Tuning a nanobody against ribonuclease VapC

The starting design was a 116-residue nanobody set against a mostly helical face of ribonuclease VapC from a Dehalococcoidia bacterium. All structures and outcomes here were computed, and none was confirmed by experiment.

Target sequence: MIVVDTNVFVYALVGASELRGNSLSVLHSSEGIVVPGSFRAEFTSALWQYIQRQELTLGQCVNIMRYVNEIIDREVGVGTLWERALQLAVSADHPPYDAIFAALAEREGTRVVTYDQRFRLAFPDLTVSPTEFLAR

Starting nanobody: EVQLVESGGGQVETGGSLRLSCQASGSTSGIIAMAWFRQRPGKEREFVATIISTIGLITYGSSVKGRFTISRDNAKSTVYLQMNSLKPEDTAVYYCYALANGRRSWGQGTQVTVSS

Computed backbone of the complex, before any changes:
């Protein structure tokens, strides 16, 4: 199992991106995917921004959402993560939204795959870049 | 439930070509993506290529981009991997993968051996 940050899904599936190939390689890896419930809101917000900019249609986004729903193996409720996430956020002096993903990775004995360098610097033992993940 | 059977593996010289096939059977109407993975000797299983039909997306692992082509027979639940410009590093067991009805399914694998 791996935890996958929202930015990986965005680069894999939404808009043009030079990072698409590596991002899809993460999503289609042999590892199962677990996300916190907060992922749903974050990803929906990203899709809405693309619709607002007229870069994607609602129909295209619904198809993307259905694909995402199929590739996620498990989702963990934020209410089970939020106390530990706050402790991690305080300890690392880092925003709690990312700390929710970190708390999930800690619980699962795994890492968050993320492009966010500040997140990785704050939680080096709980995160990995897509490039480092794929080199394994 | 989806069952996957690979075929087309074998031995080929460096610079040669092979075409792998993967036939899906069972509950194939629920398939949203098909992919190829490989396991090289002493390595973890790694991503090769995928077709995500529901969003019209095709992509490749960096080590095979430009040399391998994934395609699908629209009349059948069959996916192909055309492998060109083969190198000894491409020697591996190649596995077919399908994402269907919220489940990951794997084939038994087919051996590809590229001799120098």
């Amino acid at each position: 199992m791996i935890v996958v940050d929202t930015n990986v899904f965005v680069y894999a599936l939404v808009g043009a991106s030079e990072l698409r190939g590596n991002s899809l390689s993460v999503l289609h890896s042999s590892e199962g995917i677990v996300v916190p419930g907060s992922f749903r809101a974050e990803f929906t917000s990203a899709l809405w921004q693309y619709i607002q900019r007229q870069e994607l249609t609602l129909g295209q986004c619904v198809n993307i959402m259905r694909y995402v729903n199929e590739i996620i193996d498990r989702e963990v409720g934020v209410g089970t993560l939020w106390e530990r996430a706050l402790q991690l956020a305080v300890s690392a002096d880092h925003p709690p939204y990312d700390a929710i993903f970190a708390a999930l990775a800690e619980r699962e004995g795994t890492r968050v795959v993320t492009y966010d360098q500040r997140f990785r610097l704050a939680f080096p033992d709980l995160t990995v870049s897509p490039t480092e993940f794929l080199a394994r | 439930e989806v069952q996957l059977v690979e075929s087309g593996g074998g031995q080929v010289e460096t610079g040669g070509s092979l075409r792998l096939s993967c036939q899906a059977s069972g509950s194939t109407s629920g398939i949203i993506a098909m992919a190829w993975f490989r396991q090289r000797p002493g390595k973890e299983r790694e991503f090769v290529a995928t077709i995500i039909s529901t969003i019209g997306l095709i992509t490749y692992g960096s080590s095979v981009k430009g040399r391998f082509t994934i395609s699908r027979d629209n009349a059948k639940s069959t996916v192909y991997l055309q492998m060109n410009s083969l190198k000894p590093e491409d020697t591996a067991v190649y596995y077919c993968y399908a994402l269907a009805n919220g489940r990951r399914s794997w084939g038994q694998g087919t051996q590809v051996t590229v001799s120098s």

Residues are numbered sequentially along each chain, without an antibody numbering scheme. The nanobody's CDR1 loop rested on target Y67 and E70, while CDR2 reached from target R20 and L24 across to N63 and Y67. CDR3 met target E70, I71 and D73, and the framework covered the area around target H28.

Trial 1 changed N to D at position 101, a CDR3 residue that only grazed target E70. The mutation was expected to leave the strength of the complex about unchanged, and it was not kept. The aspartate stayed just as peripheral, which probably made its negative charge tolerable near the glutamate.

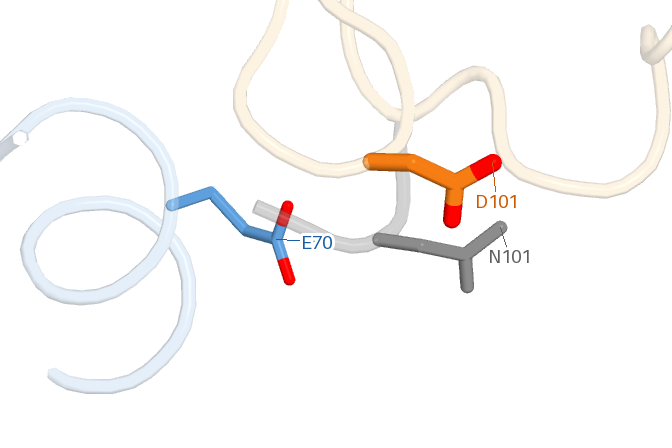
N to D at position 101 near target E70, with the old side chain in gray, the new one in orange and the target in blue. Only one of the repeated predictions is pictured each time, with dashes for its possible hydrogen bonds; only those that persist from model to model count as bonds in the text.

Trial 2 changed I to V at position 55 in CDR2, where isoleucine lay against target N63 and I64. With valine, the binder was predicted to grip about the same, so isoleucine stayed. The shorter side chain lost N63 but held I64, suggesting that the hydrophobic contact mattered more.

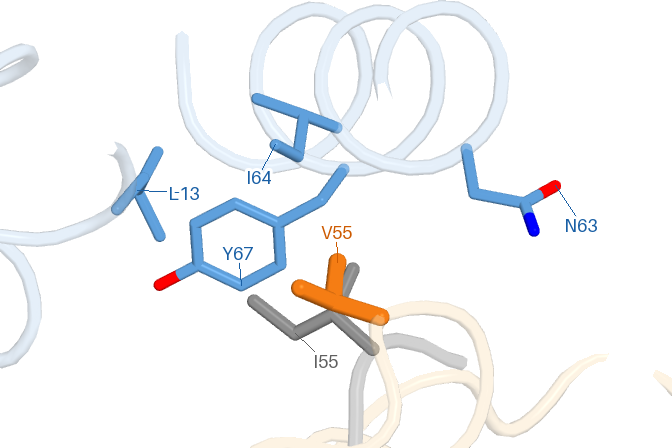
I to V at position 55, with target L13, N63, I64 and Y67.

Trial 3 combined Y to K at position 97 with L to R at position 99. The tyrosine had brushed target H28, and the leucine had rested on target E70 and I71. The pair yielded a binder predicted to hold far less firmly than the start, and was dropped. It could not be placed reliably on the target, so no contacts explain the loss.

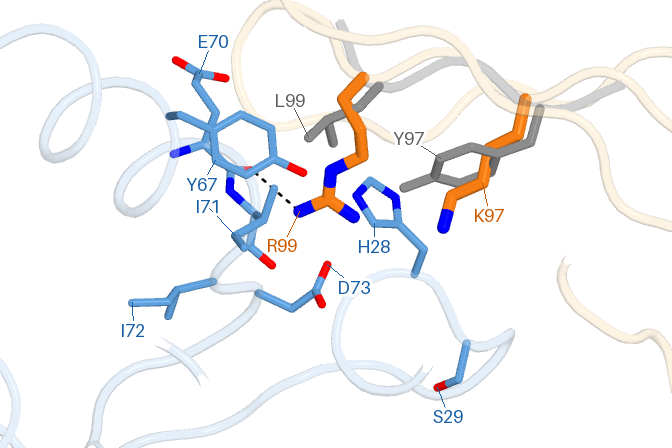
Y to K at position 97 and L to R at position 99, with target residues including H28, E70 and I71.

Trial 4 changed T to L at position 54, where threonine had scarcely reached target N63 and Y67. This was expected to strengthen the complex, and the variant became the best design so far. Leucine settled against target N63, R66 and Y67, probably covering surface that the smaller, polar threonine had left open. Framework E44 also gained a contact with target R136.

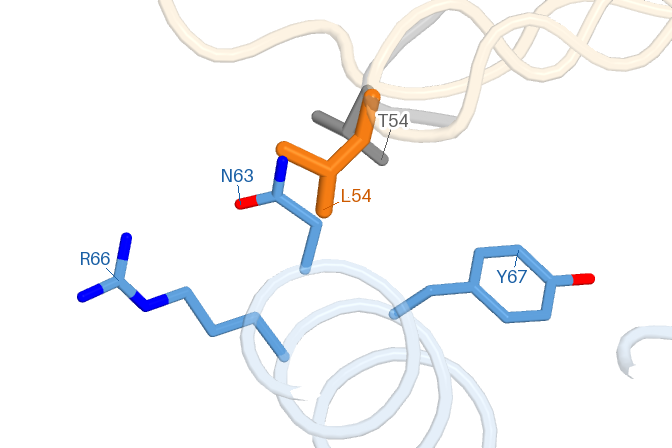
T to L at position 54, with target N63, R66 and Y67.

Trial 5 changed L to M at position 54, replacing the leucine on target N63, R66 and Y67. With methionine, the modelled grip was about the same, and leucine stayed. Methionine still covered R66 and Y67, and its backbone hydrogen-bonded to N63, so either sizeable nonpolar side chain seemed to serve.

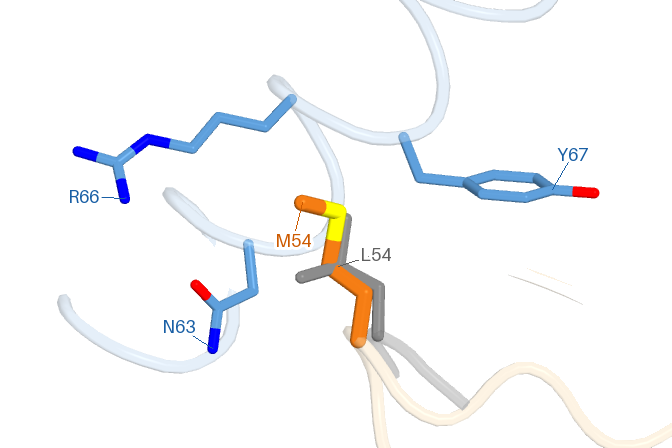
L to M at position 54, with target N63, R66 and Y67.

Trial 6 paired L to Q at position 54, on that same patch, with L to F at position 57, which had touched target R20 and L24. The resulting binder was predicted to hold less firmly than the best design so far and was set aside. Glutamine kept target N63 but lost R66 and Y67, while phenylalanine met target L13 and R20. Lost packing at 54 is a plausible cause, though neither mutation was tested alone.

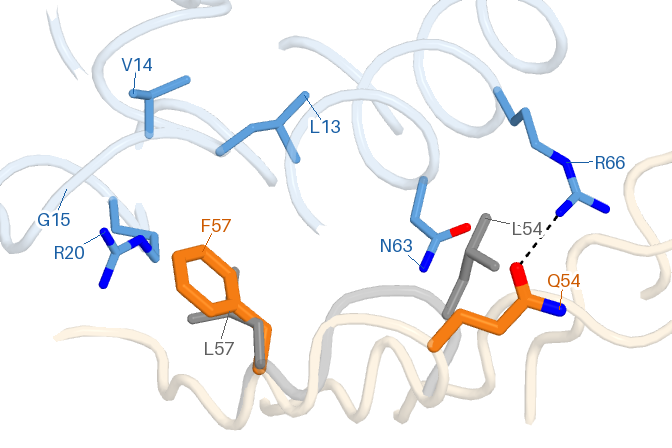
L to Q at position 54 and L to F at position 57, with the old binder laid onto the new pose near target L13, R20, N63 and R66.

Trial 7 made two mutations, L to Q at position 57 and G to R at position 102. The leucine had touched target R20 and L24, and the glycine's backbone had hydrogen-bonded to target E70. Together they were expected to strengthen the complex, and both were carried forward. Glutamine stayed on R20 and added a hydrogen bond to the backbone of target A12. Arginine preserved the bond to E70 and also leaned against that residue. Either addition could have helped.

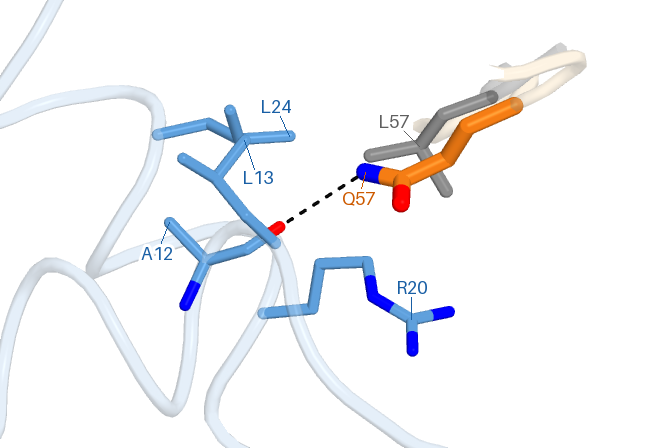
L to Q at position 57, with target A12, L13, R20 and L24.

Trial 8 combined A to E at position 33 in CDR1 with G to D at position 56 in CDR2. The alanine had only skimmed target Y67, and the glycine had no lasting contact. With both mutations, the binder was predicted to grip far better, making it the best design so far. Glutamate lay against target Y67 and hydrogen-bonded to both it and H28, two side chains able to donate to a carboxylate. Binder E44 also formed a salt bridge with target R136. Since D56 found no steady partner, E33 seems the likelier contributor, but the two were never separated.

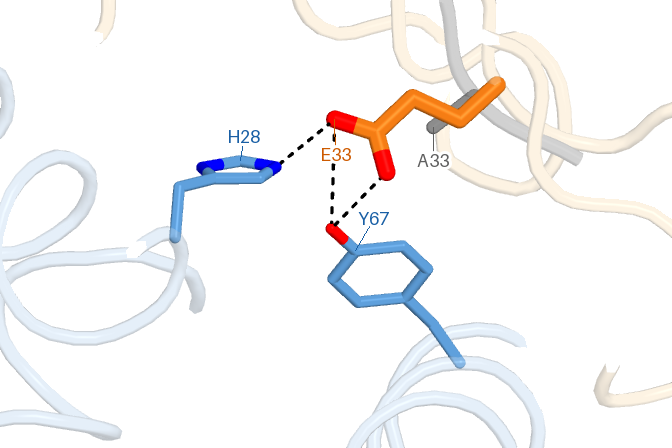
A to E at position 33, with target H28 and Y67.

Trial 9 changed A to M at position 100, which sat at the fringe of target E70. This yielded a binder predicted to hold about as firmly as the best design so far, and it was not kept. Its CDR3 neighbors picked up contacts, but methionine itself hardly reached E70, so the extra bulk apparently went unused.

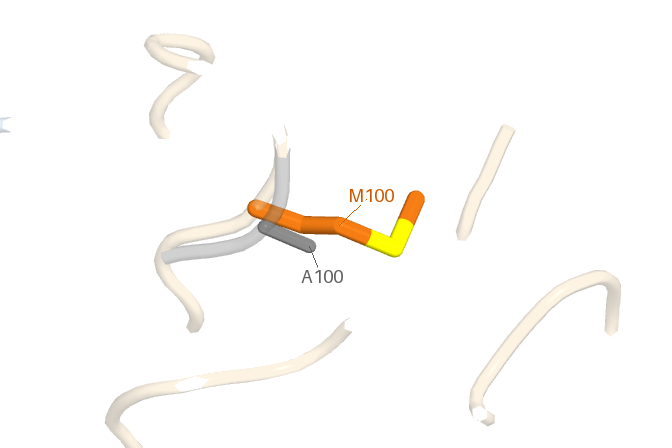
A to M at position 100, with no target residue close enough to be drawn.

Trial 10 changed R to Q at position 102, whose backbone bonded to target E70. The complex was expected to be about as strong as before, and arginine stayed. Glutamine rested against E70 and made the same backbone bond, as glycine had, suggesting that a positive charge was unnecessary here.

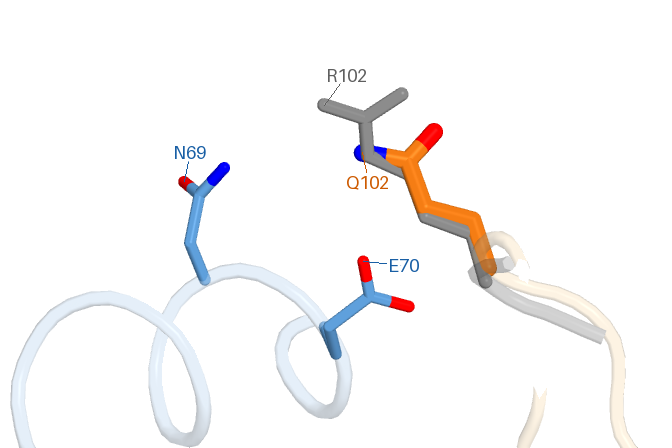
R to Q at position 102, with target N69 and E70.

Trial 11 paired I to Q at position 55, which touched target N63 and I64, with N to R at position 101, which grazed target E70. With these, the predicted grip was far worse, and both were discarded. Glutamine retained only I64, neighboring L54 lost target Y67, and the backbone of R101 bonded to E70. A polar residue at 55 may have unsettled packing that valine could sustain, although the arginine cannot be ruled out.

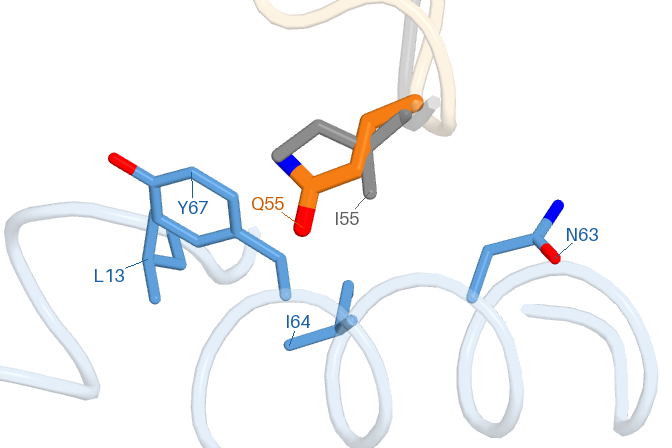
I to Q at position 55, with target L13, N63, I64 and Y67.

Trial 12 changed R to V at position 104 in CDR3. The arginine had formed a salt bridge with target D73 and a hydrogen bond to the backbone of target I71. Valine yielded a binder predicted to hold far less firmly, so arginine stayed. No dependable pose emerged, but a short nonpolar side chain can supply neither interaction, which suggests that R104 was an anchor.

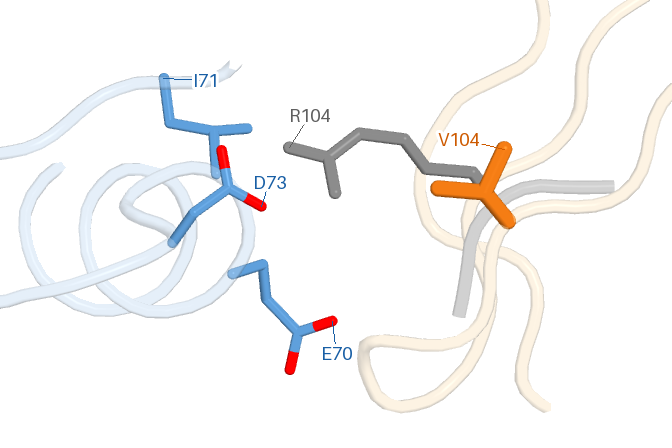
R to V at position 104, with the variant laid onto the earlier design's pose beside target E70, I71 and D73.

Trial 13 combined I to M at position 52, which lay on target L24 and Y67, with R to N at position 104, the partner of target I71 and D73. The pair was expected to weaken the complex greatly and was dropped. Methionine kept isoleucine's contacts, but asparagine made no steady ones, and binder Q57 lost its bond to target A12. Asparagine, though polar, probably lacked arginine's reach and charge; methionine may have contributed too.

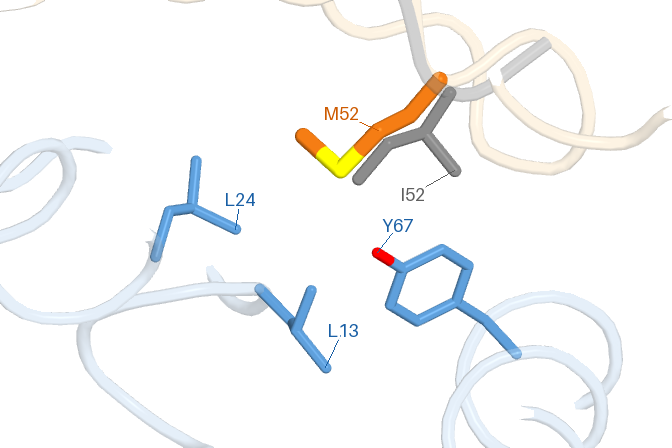
I to M at position 52, with target L13, L24 and Y67.

Trial 14 changed I to V at position 32 in CDR1, where isoleucine rested on target E70. With valine, the computed grip was about the same, and isoleucine stayed. Valine touched both target Y67 and E70, and other contacts shifted, apparently with little net benefit.

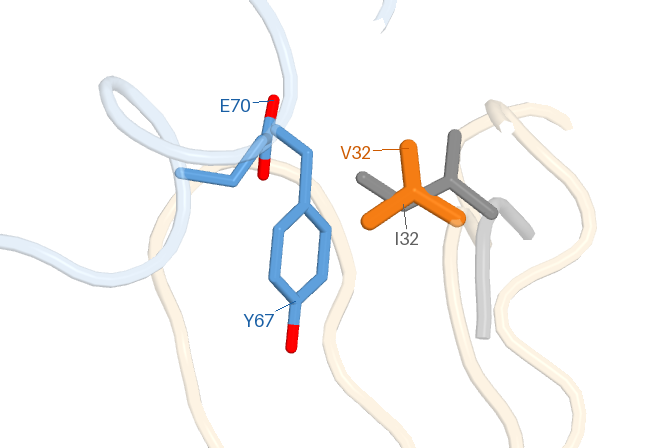
I to V at position 32, with target Y67 and E70.

Trial 15 paired Y to F at position 97, which brushed target H28, with R to M at position 104, which bonded to target I71 and D73. This yielded a binder predicted to hold less firmly than the best design so far, and it was not kept. Neither new residue kept a steady contact. Methionine is long but uncharged, so the missing salt bridge again offers a likely reason, though the mutation at 97 was not tested separately.

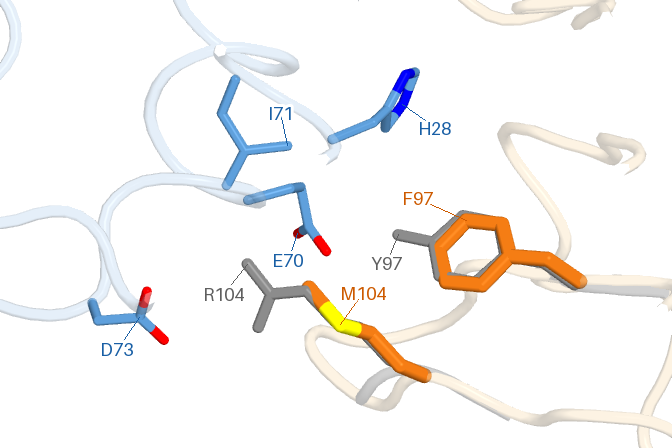
Y to F at position 97 and R to M at position 104, with target H28, E70, I71 and D73.

The best design overall came from trial 8 and was predicted to bind far better than the start. It carried A to E at position 33, T to L at 54, G to D at 56, L to Q at 57 and G to R at 102.

Final nanobody: EVQLVESGGGQVETGGSLRLSCQASGSTSGIIEMAWFRQRPGKEREFVATIISLIDQITYGSSVKGRFTISRDNAKSTVYLQMNSLKPEDTAVYYCYALANRRRSWGQGTQVTVSS

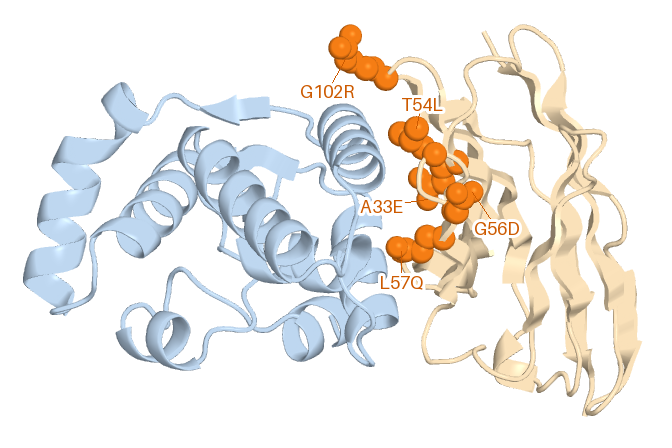
The whole final complex, with the target in pale blue, the binder in pale orange and the side chains that differ from the start as orange spheres.

Against this target, the predictions favor nonpolar packing supported by well-placed polar bonds. They favor arginine at binder position 104 to reach target D73 and the I71 backbone, leucine or methionine at 54 to cover target R66 and Y67, and isoleucine or valine at 55 against target I64. Glutamate at 33, bridging target H28 and Y67, and glutamine at 57, reaching the target backbone at A12, also look favorable, although each arrived with a second mutation. Around these, binder F37 and F47 cover target H28, and binder I52 lies on target L24 and Y67.

Positions 32, 100, 101 and 102 tolerated the single mutations tried, with 102 bonding through its backbone. The predictions argue against replacing R104 and, less certainly because the mutations came in pairs, against glutamine at 54 or 55 and positive charges at 97 and 99 together.